User: A phenylalanine on one of the target's helices has several antibody side chains gathered around it. What are these molecules?

Expert: The target is a polyhydroxyalkanoic acid system family protein from a Xanthomonadales bacterium, possibly one domain of it, and the binder is an antibody Fv. All structures and binding effects here are inferred by computation, not observed.

User: These are the starting sequences.

Target: MSSILIIHQHNCSKNEACQRAEHMLDDIANDYNLKIEHDGDGQIYFSGSGIQGEVEINHEEIHISASLGFLMLAFKPIISDKIKNKLEEIF

Binder: VH: EVQLQQSGAEIVRSGASVKLSCAASGFGNAAVLIHWVKQRPEQGLEWIGWIVPQTGFAAYAPKFQGKATMTADTSSNTAYLQLSRLTSEDTAVYFCNGLYEGEPGRAGLYWGQGTTLTVSS VL: DVLMTQTPLSLPVSLGDQASISCRSSQSLVDSLGDTYLEWYLQKPGQSPKLLIYKVSNRFSGVPDRFSGSGSGTDFTLKISRVEAEDLGVYYCFQSTHGPLTFGGGTKLEIK

A model of the two together, with the target as the first chain:
Amino acid sequence: MSSILIIHQHNCSKNEACQRAEHMLDDIANDYNLKIEHDGDGQIYFSGSGIQGEVEINHEEIHISASLGFLMLAFKPIISDKIKNKLEEIF
Amino acid sequence: EVQLQQSGAEIVRSGASVKLSCAASGFGNAAVLIHWVKQRPEQGLEWIGWIVPQTGFAAYAPKFQGKATMTADTSSNTAYLQLSRLTSEDTAVYFCNGLYEGEPGRAGLYWGQGTTLTVSS
Amino acid sequence: DVLMTQTPLSLPVSLGDQASISCRSSQSLVDSLGDTYLEWYLQKPGQSPKLLIYKVSNRFSGVPDRFSGSGSGTDFTLKISRVEAEDLGVYYCFQSTHGPLTFGGGTKLEIK
């Protein structure tokens, strides 16, 4: 209910998909003041005021999930659409 | 510069309806969340609800369901508060306040000047 | 609904005094992400409320450092180290962790 779940297919190697996803997240992190943590194996964690989530990248897909605080629920459709559009641009 | 401009004072008869406005400017392309807040004389602040003008997505405090209707005009980035079946309990100052998607963890950052509603019998 | 209880309702002071205002919530204001959205506002006569403190203890830009917020869970405090004339008015605590959003009943800071 308070979460976003997005699954997007990619045709890249896992390493290339990770690099593209990391650049996307770095750009978003600057815009929304998010902290990004990488484990180096296709798992990225992000957190900020009112949002917390993760990105999982495997050989075929990128999975994004996020939990939202109460006020962020007002923006859930807008945030979800922005993520989907960015994924289509980079993959 | 971020600004919220509210409509002018209203005197309205008991039993009627009124529609108040709050126009947001200076937010650029960011989505704006508008809260409506009621303040009666000698009483505190009450949250009515919020609306995102760009989408019309809204939520209400239970106390105001059936009393208040929030709408928005996406093209003008203006939020509206309609109050129905007015009684003396609706005499109050109504504030809008706004925040945008880049600052999602704070409420009440930008306040309109308030609109005084007087319900006459 | 989260009930926000402020004490005292009225706080008479002399200029230069320290003031302390309490706000208690009927349930924890820590959300599932670990954030606490407790804010303090000042409303001067004839004006809209102005944000002083957000997320318990962070001063909003331009707010003097004589204002400080503290607390956790359900107990919160706003302190003013040396009251000045511009600080007089009604103080509200406000929570936005849970819907519906709720204000405290207000504390009037006034001259003795």

How do they meet?

Expert: H: and L: mark the heavy and light chains, each numbered sequentially, and target residues have no prefix. The phenylalanine is Phe75. The heavy chain covers it and its helical neighbors Leu71, Ala74 and Ile78, while the light chain reaches Phe70, the loop at Gly50 and the adjoining strands. Each trial modifies the incumbent, the best design so far, and is compared with it.

User: How does the first trial fare, with H:Ala31 to Ser, H:Leu33 to Asn, H:Tyr100 to Thr and L:Ser96 to Arg?

Expert: It ranks far worse. In CDR-H1, H:Ala31 and H:Leu33 originally lie against Phe75, while L:Ser96 in CDR-L3 meets Leu71. Polar or bulky charged replacements plausibly suit this greasy surface poorly, but the variant has no reliable pose to check.

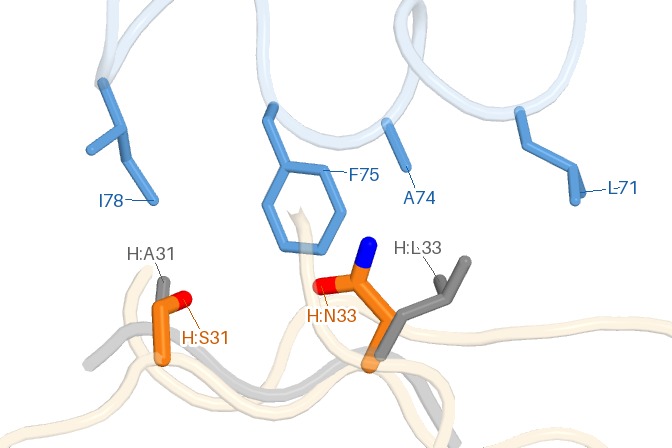
H:Leu33 to Asn and H:Ala31 to Ser are overlaid on the earlier pose near Ala74 and Phe75, with old side chains gray, new ones orange and target residues blue. The close-ups each come from a single predicted structure, whose polar contacts are dashed; the description keeps to bonds found in a majority of the models.

User: What about H:Leu33 to Asp, H:Glu101 to Asp, L:Tyr37 to Leu and L:Thr97 to Ser?

Expert: The calculation strongly disfavors them, and the binder's placement is again uncertain. In the incumbent, H:Glu101 of CDR-H3 hydrogen-bonds to Tyr32 and forms a salt bridge with Lys82, and L:Tyr37 bonds to the Gly50 backbone. Shorter side chains may fall short, and H:Asp33 would bring charge beside Phe75.

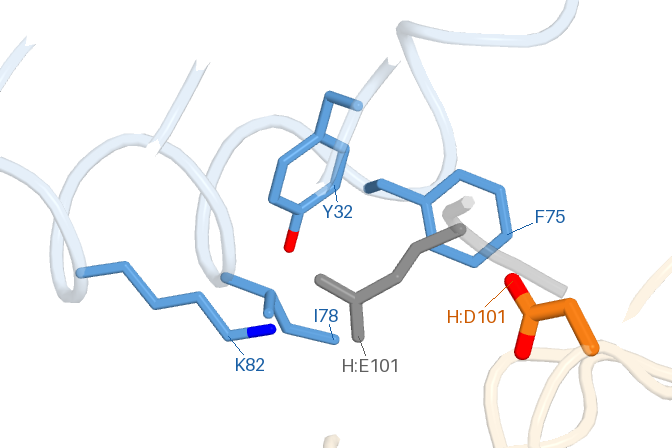
H:Glu101 to Asp is superimposed on the earlier pose beside Tyr32, Phe75 and Lys82.

User: And H:Leu99 to Glu, H:Glu101 to Arg and H:Gly102 to Glu, all in CDR-H3?

Expert: This is a much poorer predicted binder. H:Leu99 normally rests on Leu71 and Phe75, where a carboxylate would be costly to bury, and H:Arg101 could repel Lys82. Without a dependable pose, both remain inferences.

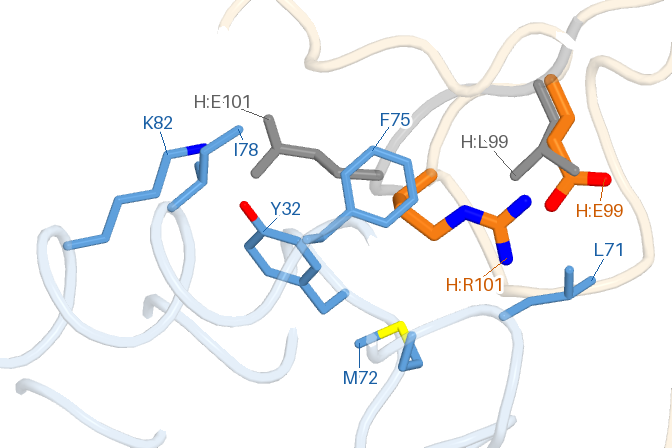
H:Glu101 to Arg and H:Leu99 to Glu are mapped onto the earlier pose near Leu71, Phe75 and Lys82.

User: What happens with L:Asp35 to His, L:Ser96 to Val, L:Gly99 to Arg and L:Leu101 to Asp?

Expert: The variant ranks far lower, with no trustworthy pose, so the starting design stays. L:Leu101 in CDR-L3 had covered Phe70 and Leu71, a nonpolar job for which aspartate seems ill suited. The other original residues touch Leu71, Phe70 or the Gly50 loop, so the cause may be shared.

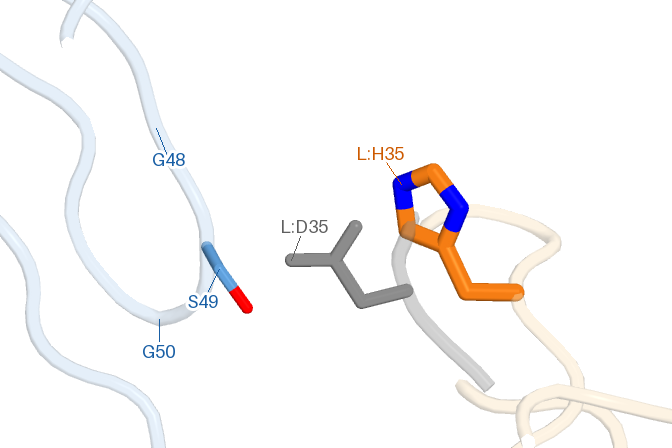
L:Asp35 to His is placed on the earlier pose beside Gly48, Ser49 and Gly50.

User: How about H:Tyr100 to Thr, H:Glu101 to Pro, L:Ser32 to Asp and L:His98 to Phe?

Expert: This ranks better and becomes the incumbent. H:Pro101 gives up the Tyr32 hydrogen bond and the Lys82 salt bridge but still sits against Tyr32 and Phe75. Its nonpolar ring may suit those aromatics and stiffen the loop. H:Thr100 and L:Phe98 only graze the target and L:Asp32 has no steady contact, though none can be ruled out as a contributor.

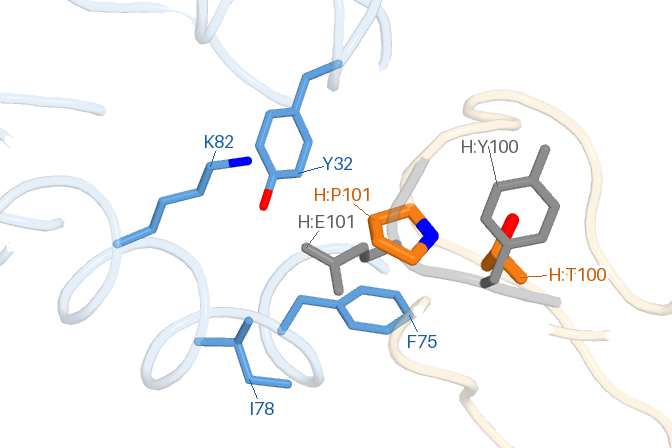
H:Glu101 to Pro and H:Tyr100 to Thr are shown with Tyr32, Phe75 and Lys82.

User: What comes of H:Pro53 to Leu, H:Leu99 to Arg and L:Asp32 to Ser?

Expert: They rank worse. H:Arg99 brushes Leu71 and Phe75 just as the leucine does in the incumbent, and the other positions stay off the target. The contacts leave this unexplained, although charge near nonpolar residues could matter.

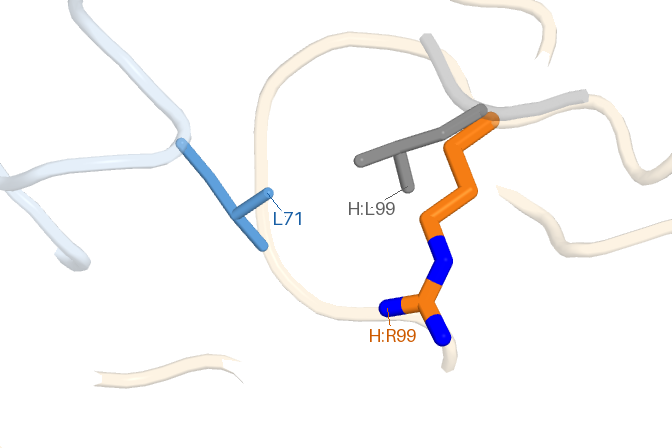
H:Leu99 to Arg is shown beside Leu71.

User: And H:Val52 to Leu, H:Ala107 to Asp and L:Leu33 to Gln?

Expert: That design is predicted to bind far worse. L:Leu33 in CDR-L1 spans Gly50, Ile51, Gln52, Ser67 and Leu68. Glutamine keeps the backbone hydrogen bond to Gln52 and adds one to Ser67, but packs only against Ser67, and L:Asp35 loses its bond to Gly50. The new bond seems poor compensation for lost packing. H:Leu52 also shifts the contact from Ala74 to Phe75 and Ile78.

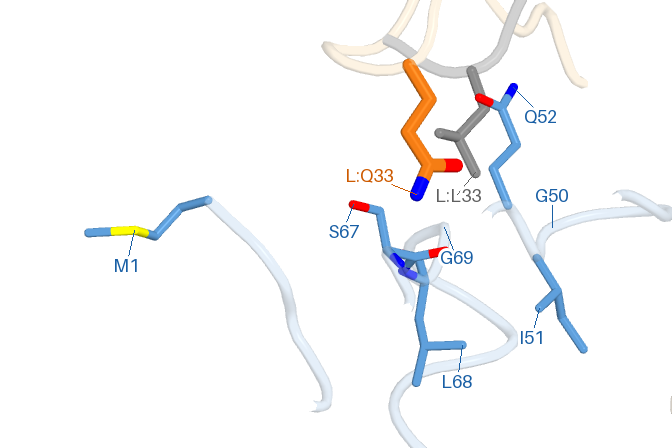
L:Leu33 to Gln is shown among Gly50, Ile51, Gln52, Ser67 and Leu68.

User: What of H:Leu33 to Gly, H:Pro104 to Lys and L:Leu33 to Ile?

Expert: These rank much lower. H:Gly33 has no side chain to cover Ala74 and Phe75, although H:Trp50 and H:Val52 now reach Phe75. H:Lys104 loses proline's contact with Ser49. L:Ile33 gives up Gly50, Ile51 and the Gln52 hydrogen bond, suggesting that shape matters there as well as greasiness.

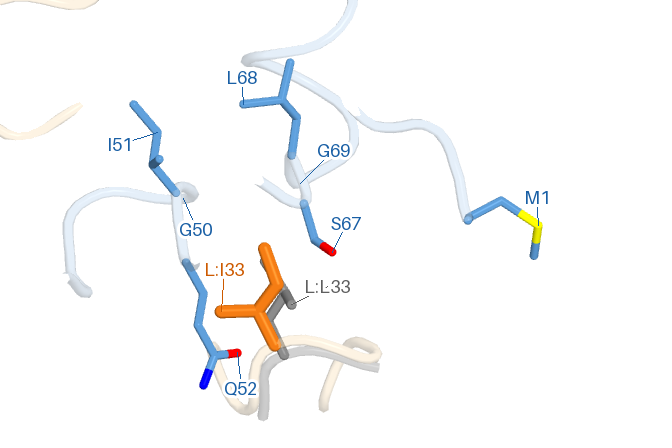
L:Leu33 to Ile appears with Gly50, Ile51, Gln52, Ser67 and Leu68.

User: How do H:Pro101 to Tyr, L:Leu33 to Val and L:Phe98 to Tyr compare?

Expert: They are heavily disfavored by the calculation. H:Tyr101 retains Tyr32 and Phe75 and adds Ile79, while L:Tyr98 still skims Phe70. The shorter L:Val33 holds only Gln52, making its lost reach the likeliest cost.

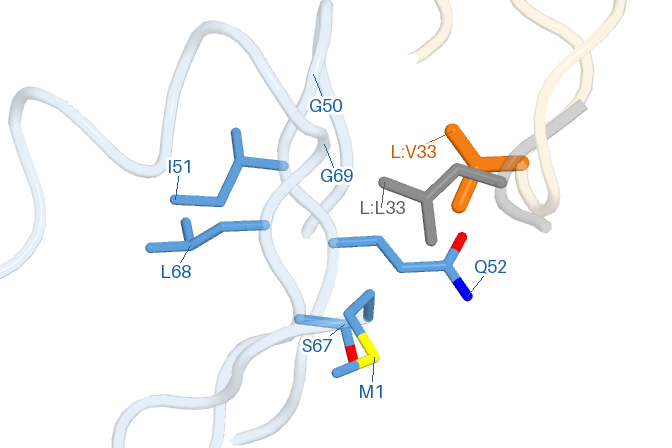
L:Leu33 to Val is drawn near Ile51, Gln52, Ser67 and Leu68.

User: What about H:Gly102 to Ser, H:Pro104 to Ile and H:Gly105 to Ala?

Expert: The trio ranks higher and is carried forward. Where proline meets only Ser49, H:Ile104 also reaches Leu71 and Met72, plausibly burying more nonpolar surface under CDR-H3. L:Leu101 gains contact with Leu71 too. H:Ser102 loses a backbone hydrogen bond to Asn33 and H:Ala105 grazes Ser49, but the individual effects cannot be separated.

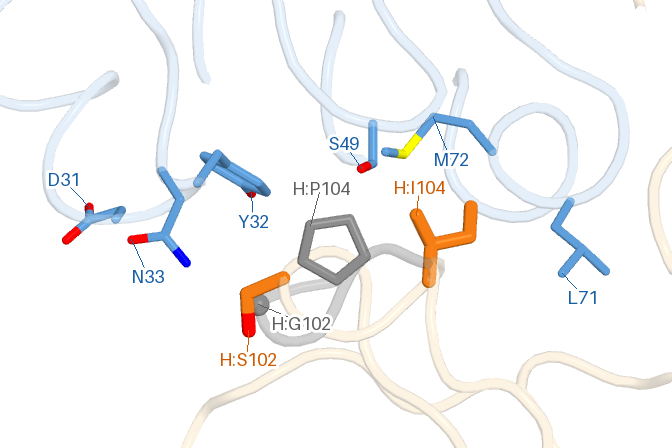
H:Pro104 to Ile and H:Gly102 to Ser are shown with Asn33, Ser49, Leu71 and Met72.

User: And H:Ala31 to Gln, H:Ile104 to Arg and L:Asp31 to Asn?

Expert: The result is a poorer predicted binder. H:Arg104 abandons Leu71 and Met72, as might be expected of a charged group, and L:Lys55 in CDR-L2 loses its hydrogen bond to Ser49. H:Gln31 adds Ile78 and other heavy-chain contacts appear, apparently without making up the difference.

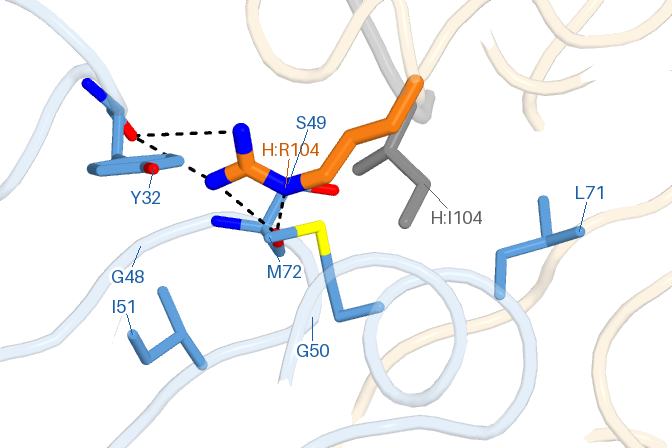
H:Ile104 to Arg is shown near Ser49, Leu71 and Met72.

User: What follows from H:Leu33 to Glu, H:Ile104 to Val and L:Lys55 to Gly?

Expert: They rank lower. H:Val104 keeps isoleucine's partners, so suspicion falls more on the others. H:Glu33 loses Ala74 and sets a charge against Phe75, while L:Gly55 cannot make lysine's bond to Ser49.

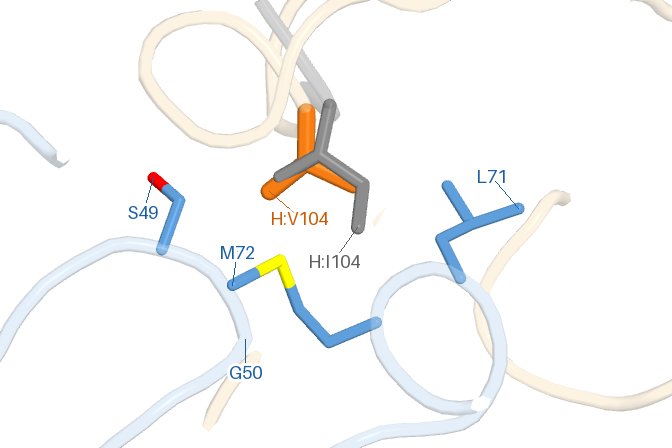
H:Ile104 to Val appears beside Ser49, Leu71 and Met72.

User: How about H:His35 to Thr, H:Pro101 to Glu, L:Lys55 to Arg and L:Thr97 to Arg?

Expert: The calculation disfavors this set. H:Glu101 restores the Tyr32 hydrogen bond and Lys82 salt bridge but lacks the Met72 contact that proline now makes. L:Arg55 still bonds to Ser49, whereas L:Leu33, though unchanged, slips from Gly50 and Ile51 and loses its Gln52 bond. Regained polar links evidently do not guarantee a better design.

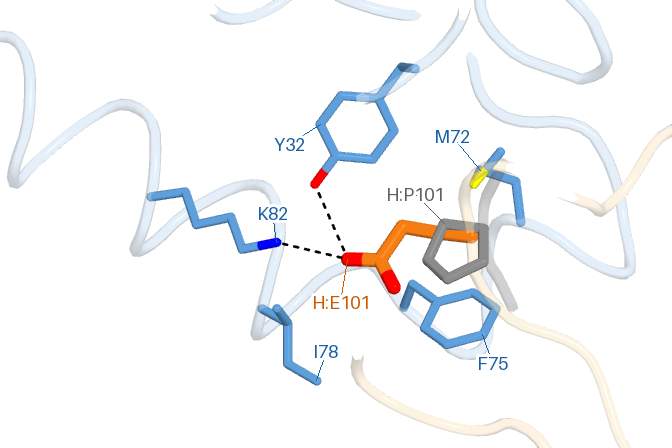
H:Pro101 to Glu is drawn with Tyr32, Met72, Phe75 and Lys82.

User: And H:Ala31 to Pro, L:Tyr37 to Phe and L:Phe60 to Gln?

Expert: This variant is predicted to bind better and takes over as incumbent. H:Pro31 extends alanine's contact with Phe75 to Ile78. In CDR-L1, L:Phe37 trades the hydroxyl's bond to Gly50 for packing against Ser49 and Gly50, and H:Leu99 settles onto Leu71. Closer nonpolar fit may explain the gain. Position L:60 has no steady target contact either way.

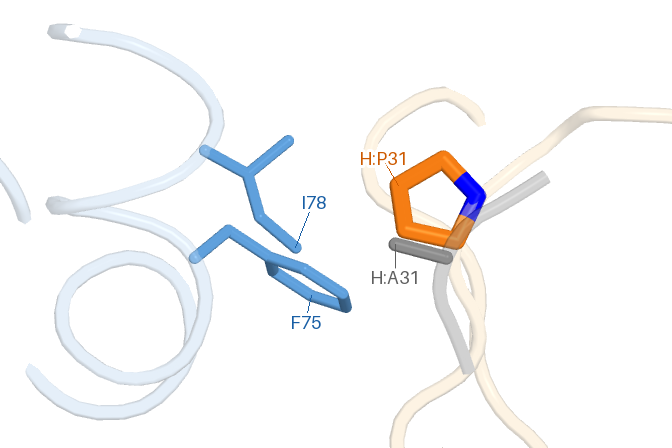
H:Ala31 to Pro is shown against Phe75 and Ile78.

User: What do H:Ile104 to Val, L:Leu33 to Phe and L:Asp35 to Asn give?

Expert: They rank worse. H:Val104 misses Phe75, which isoleucine now reaches. L:Phe33 loses Gly50, Ile51 and the Gln52 hydrogen bond, and L:Asn35 lacks aspartate's bond to the Gly50 backbone. With the bond from L:Lys55 to Ser49 also gone, the hold on that loop appears to loosen.

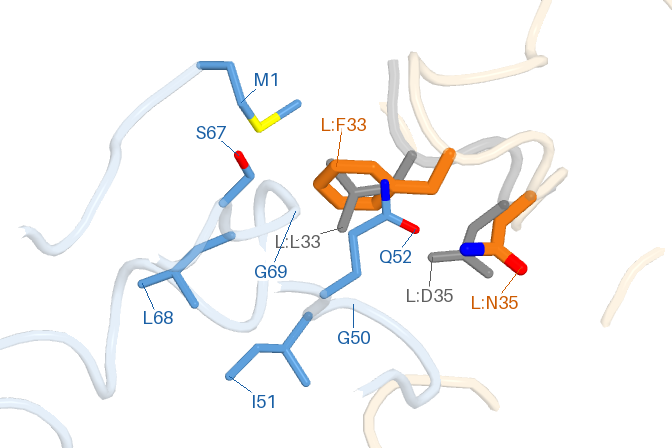
L:Leu33 to Phe and L:Asp35 to Asn are shown with Gly50, Ile51, Gln52 and Leu68.

User: What about H:Leu33 to Ile, H:Ile104 to Tyr, L:Asp31 to Lys and L:Asp35 to Gln?

Expert: The design ranks far lower. H:Ile33 adds Leu71, and H:Tyr104 hydrogen-bonds to the Leu71 backbone while losing Phe75. However, L:Gln35 drops the Gly50 bond, and L:Leu33 loses Ile51, Leu68 and its bond to Gln52. The larger side chains may push CDR-L1 out of place.

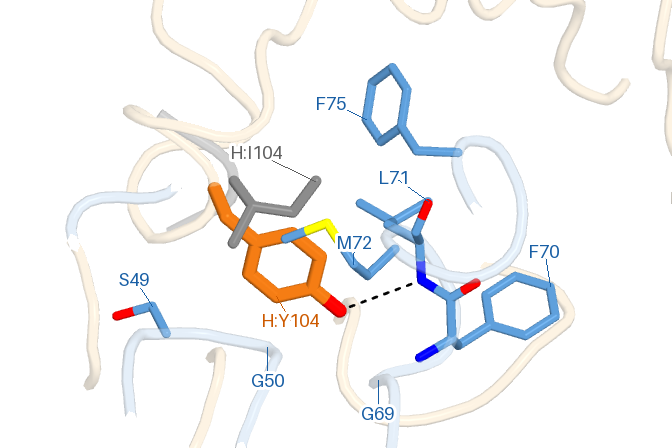
H:Ile104 to Tyr is drawn among Ser49, Gly50, Leu71, Met72 and Phe75.

User: And H:Ala107 to Val, H:Leu109 to Lys and L:Ser96 to Ala?

Expert: The ranking is about the same, and the incumbent stays. L:Ala96 meets Leu71 as serine does, suggesting that the hydroxyl is dispensable. H:Val107 only brushes Leu71, H:Lys109 stays off the target, and L:Phe37 gains Leu71 as L:Leu101 loses it.

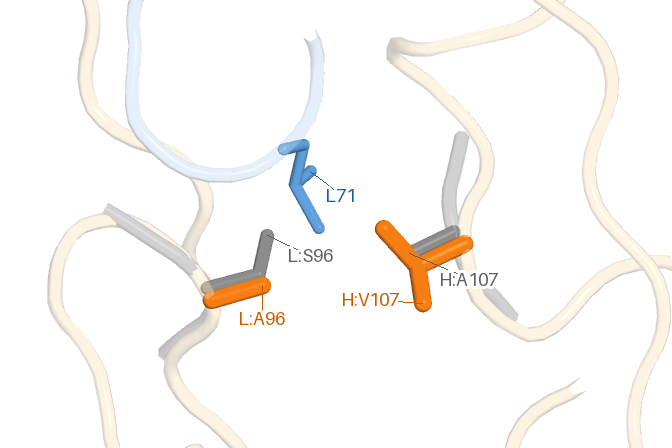
L:Ser96 to Ala and H:Ala107 to Val appear around Leu71.

User: How do H:Pro31 to Val, H:Phe57 to Gly and H:Pro101 to His fare?

Expert: They are predicted to bind worse. H:Val31 preserves contact with Phe75 and Ile78, but H:Gly57 removes the CDR-H2 ring that lies on Ala74. H:His101 gains a hydrogen bond to the Asp31 backbone and loses Met72, while H:Leu99 and L:Leu101 leave Leu71. Thinner coverage of the helix is a plausible cause.

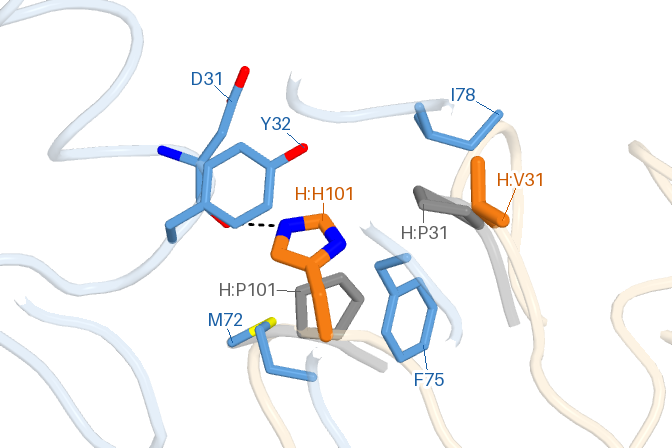
H:Pro101 to His and H:Pro31 to Val are shown with Asp31, Tyr32, Met72, Phe75 and Ile78.

User: Which design is best overall?

Expert: The incumbent that introduces H:Pro31, L:Phe37 and L:Gln60. It also carries H:Thr100, H:Pro101, H:Ser102, H:Ile104, H:Ala105, L:Asp32 and L:Phe98. It ranks far better than the start, and its predicted interface is confident.

Final sequence: VH: EVQLQQSGAEIVRSGASVKLSCAASGFGNAPVLIHWVKQRPEQGLEWIGWIVPQTGFAAYAPKFQGKATMTADTSSNTAYLQLSRLTSEDTAVYFCNGLTPSEIARAGLYWGQGTTLTVSS VL: DVLMTQTPLSLPVSLGDQASISCRSSQSLVDDLGDTFLEWYLQKPGQSPKLLIYKVSNRQSGVPDRFSGSGSGTDFTLKISRVEAEDLGVYYCFQSTFGPLTFGGGTKLEIK

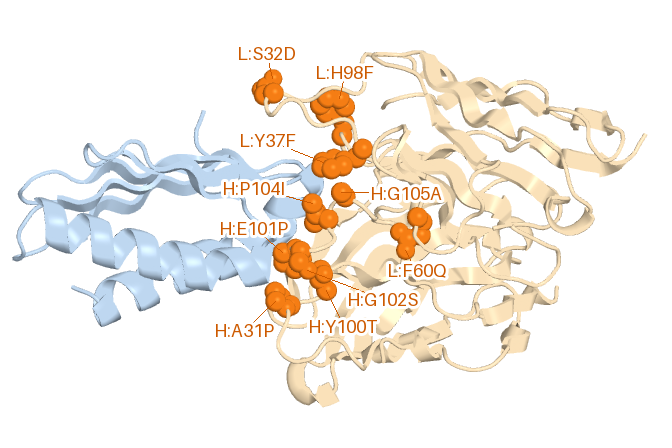
The whole final complex shows the target in pale blue, the binder in pale orange and side chains that differ from the start as orange spheres.

User: What does this target want from a binder?

Expert: The predictions favor fitted nonpolar side chains over the helix from Phe70 to Ile78. H:Pro31, H:Leu33, H:Pro101 and H:Ile104 surround Phe75, with the latter two also covering Met72. H:Trp50, H:Val52 and H:Phe57 lie over Ala74, while H:Leu99, L:Leu101 and a small residue at L:96 meet Leu71.

At the neighboring loop and strands, they favor leucine at L:33, since every replacement tried there loses contacts and belongs to a lower-ranked design. L:Phe37 packs alongside, and L:Asp35 and L:Lys55 supply hydrogen bonds to Gly50 and Ser49.

The calculation suggests avoiding charge at H:33, H:99, H:104 and L:101, stripping side chains off the helix, and trading packing for an extra hydrogen bond or salt bridge. Because every substitution comes with others, these preferences are inferred from combinations.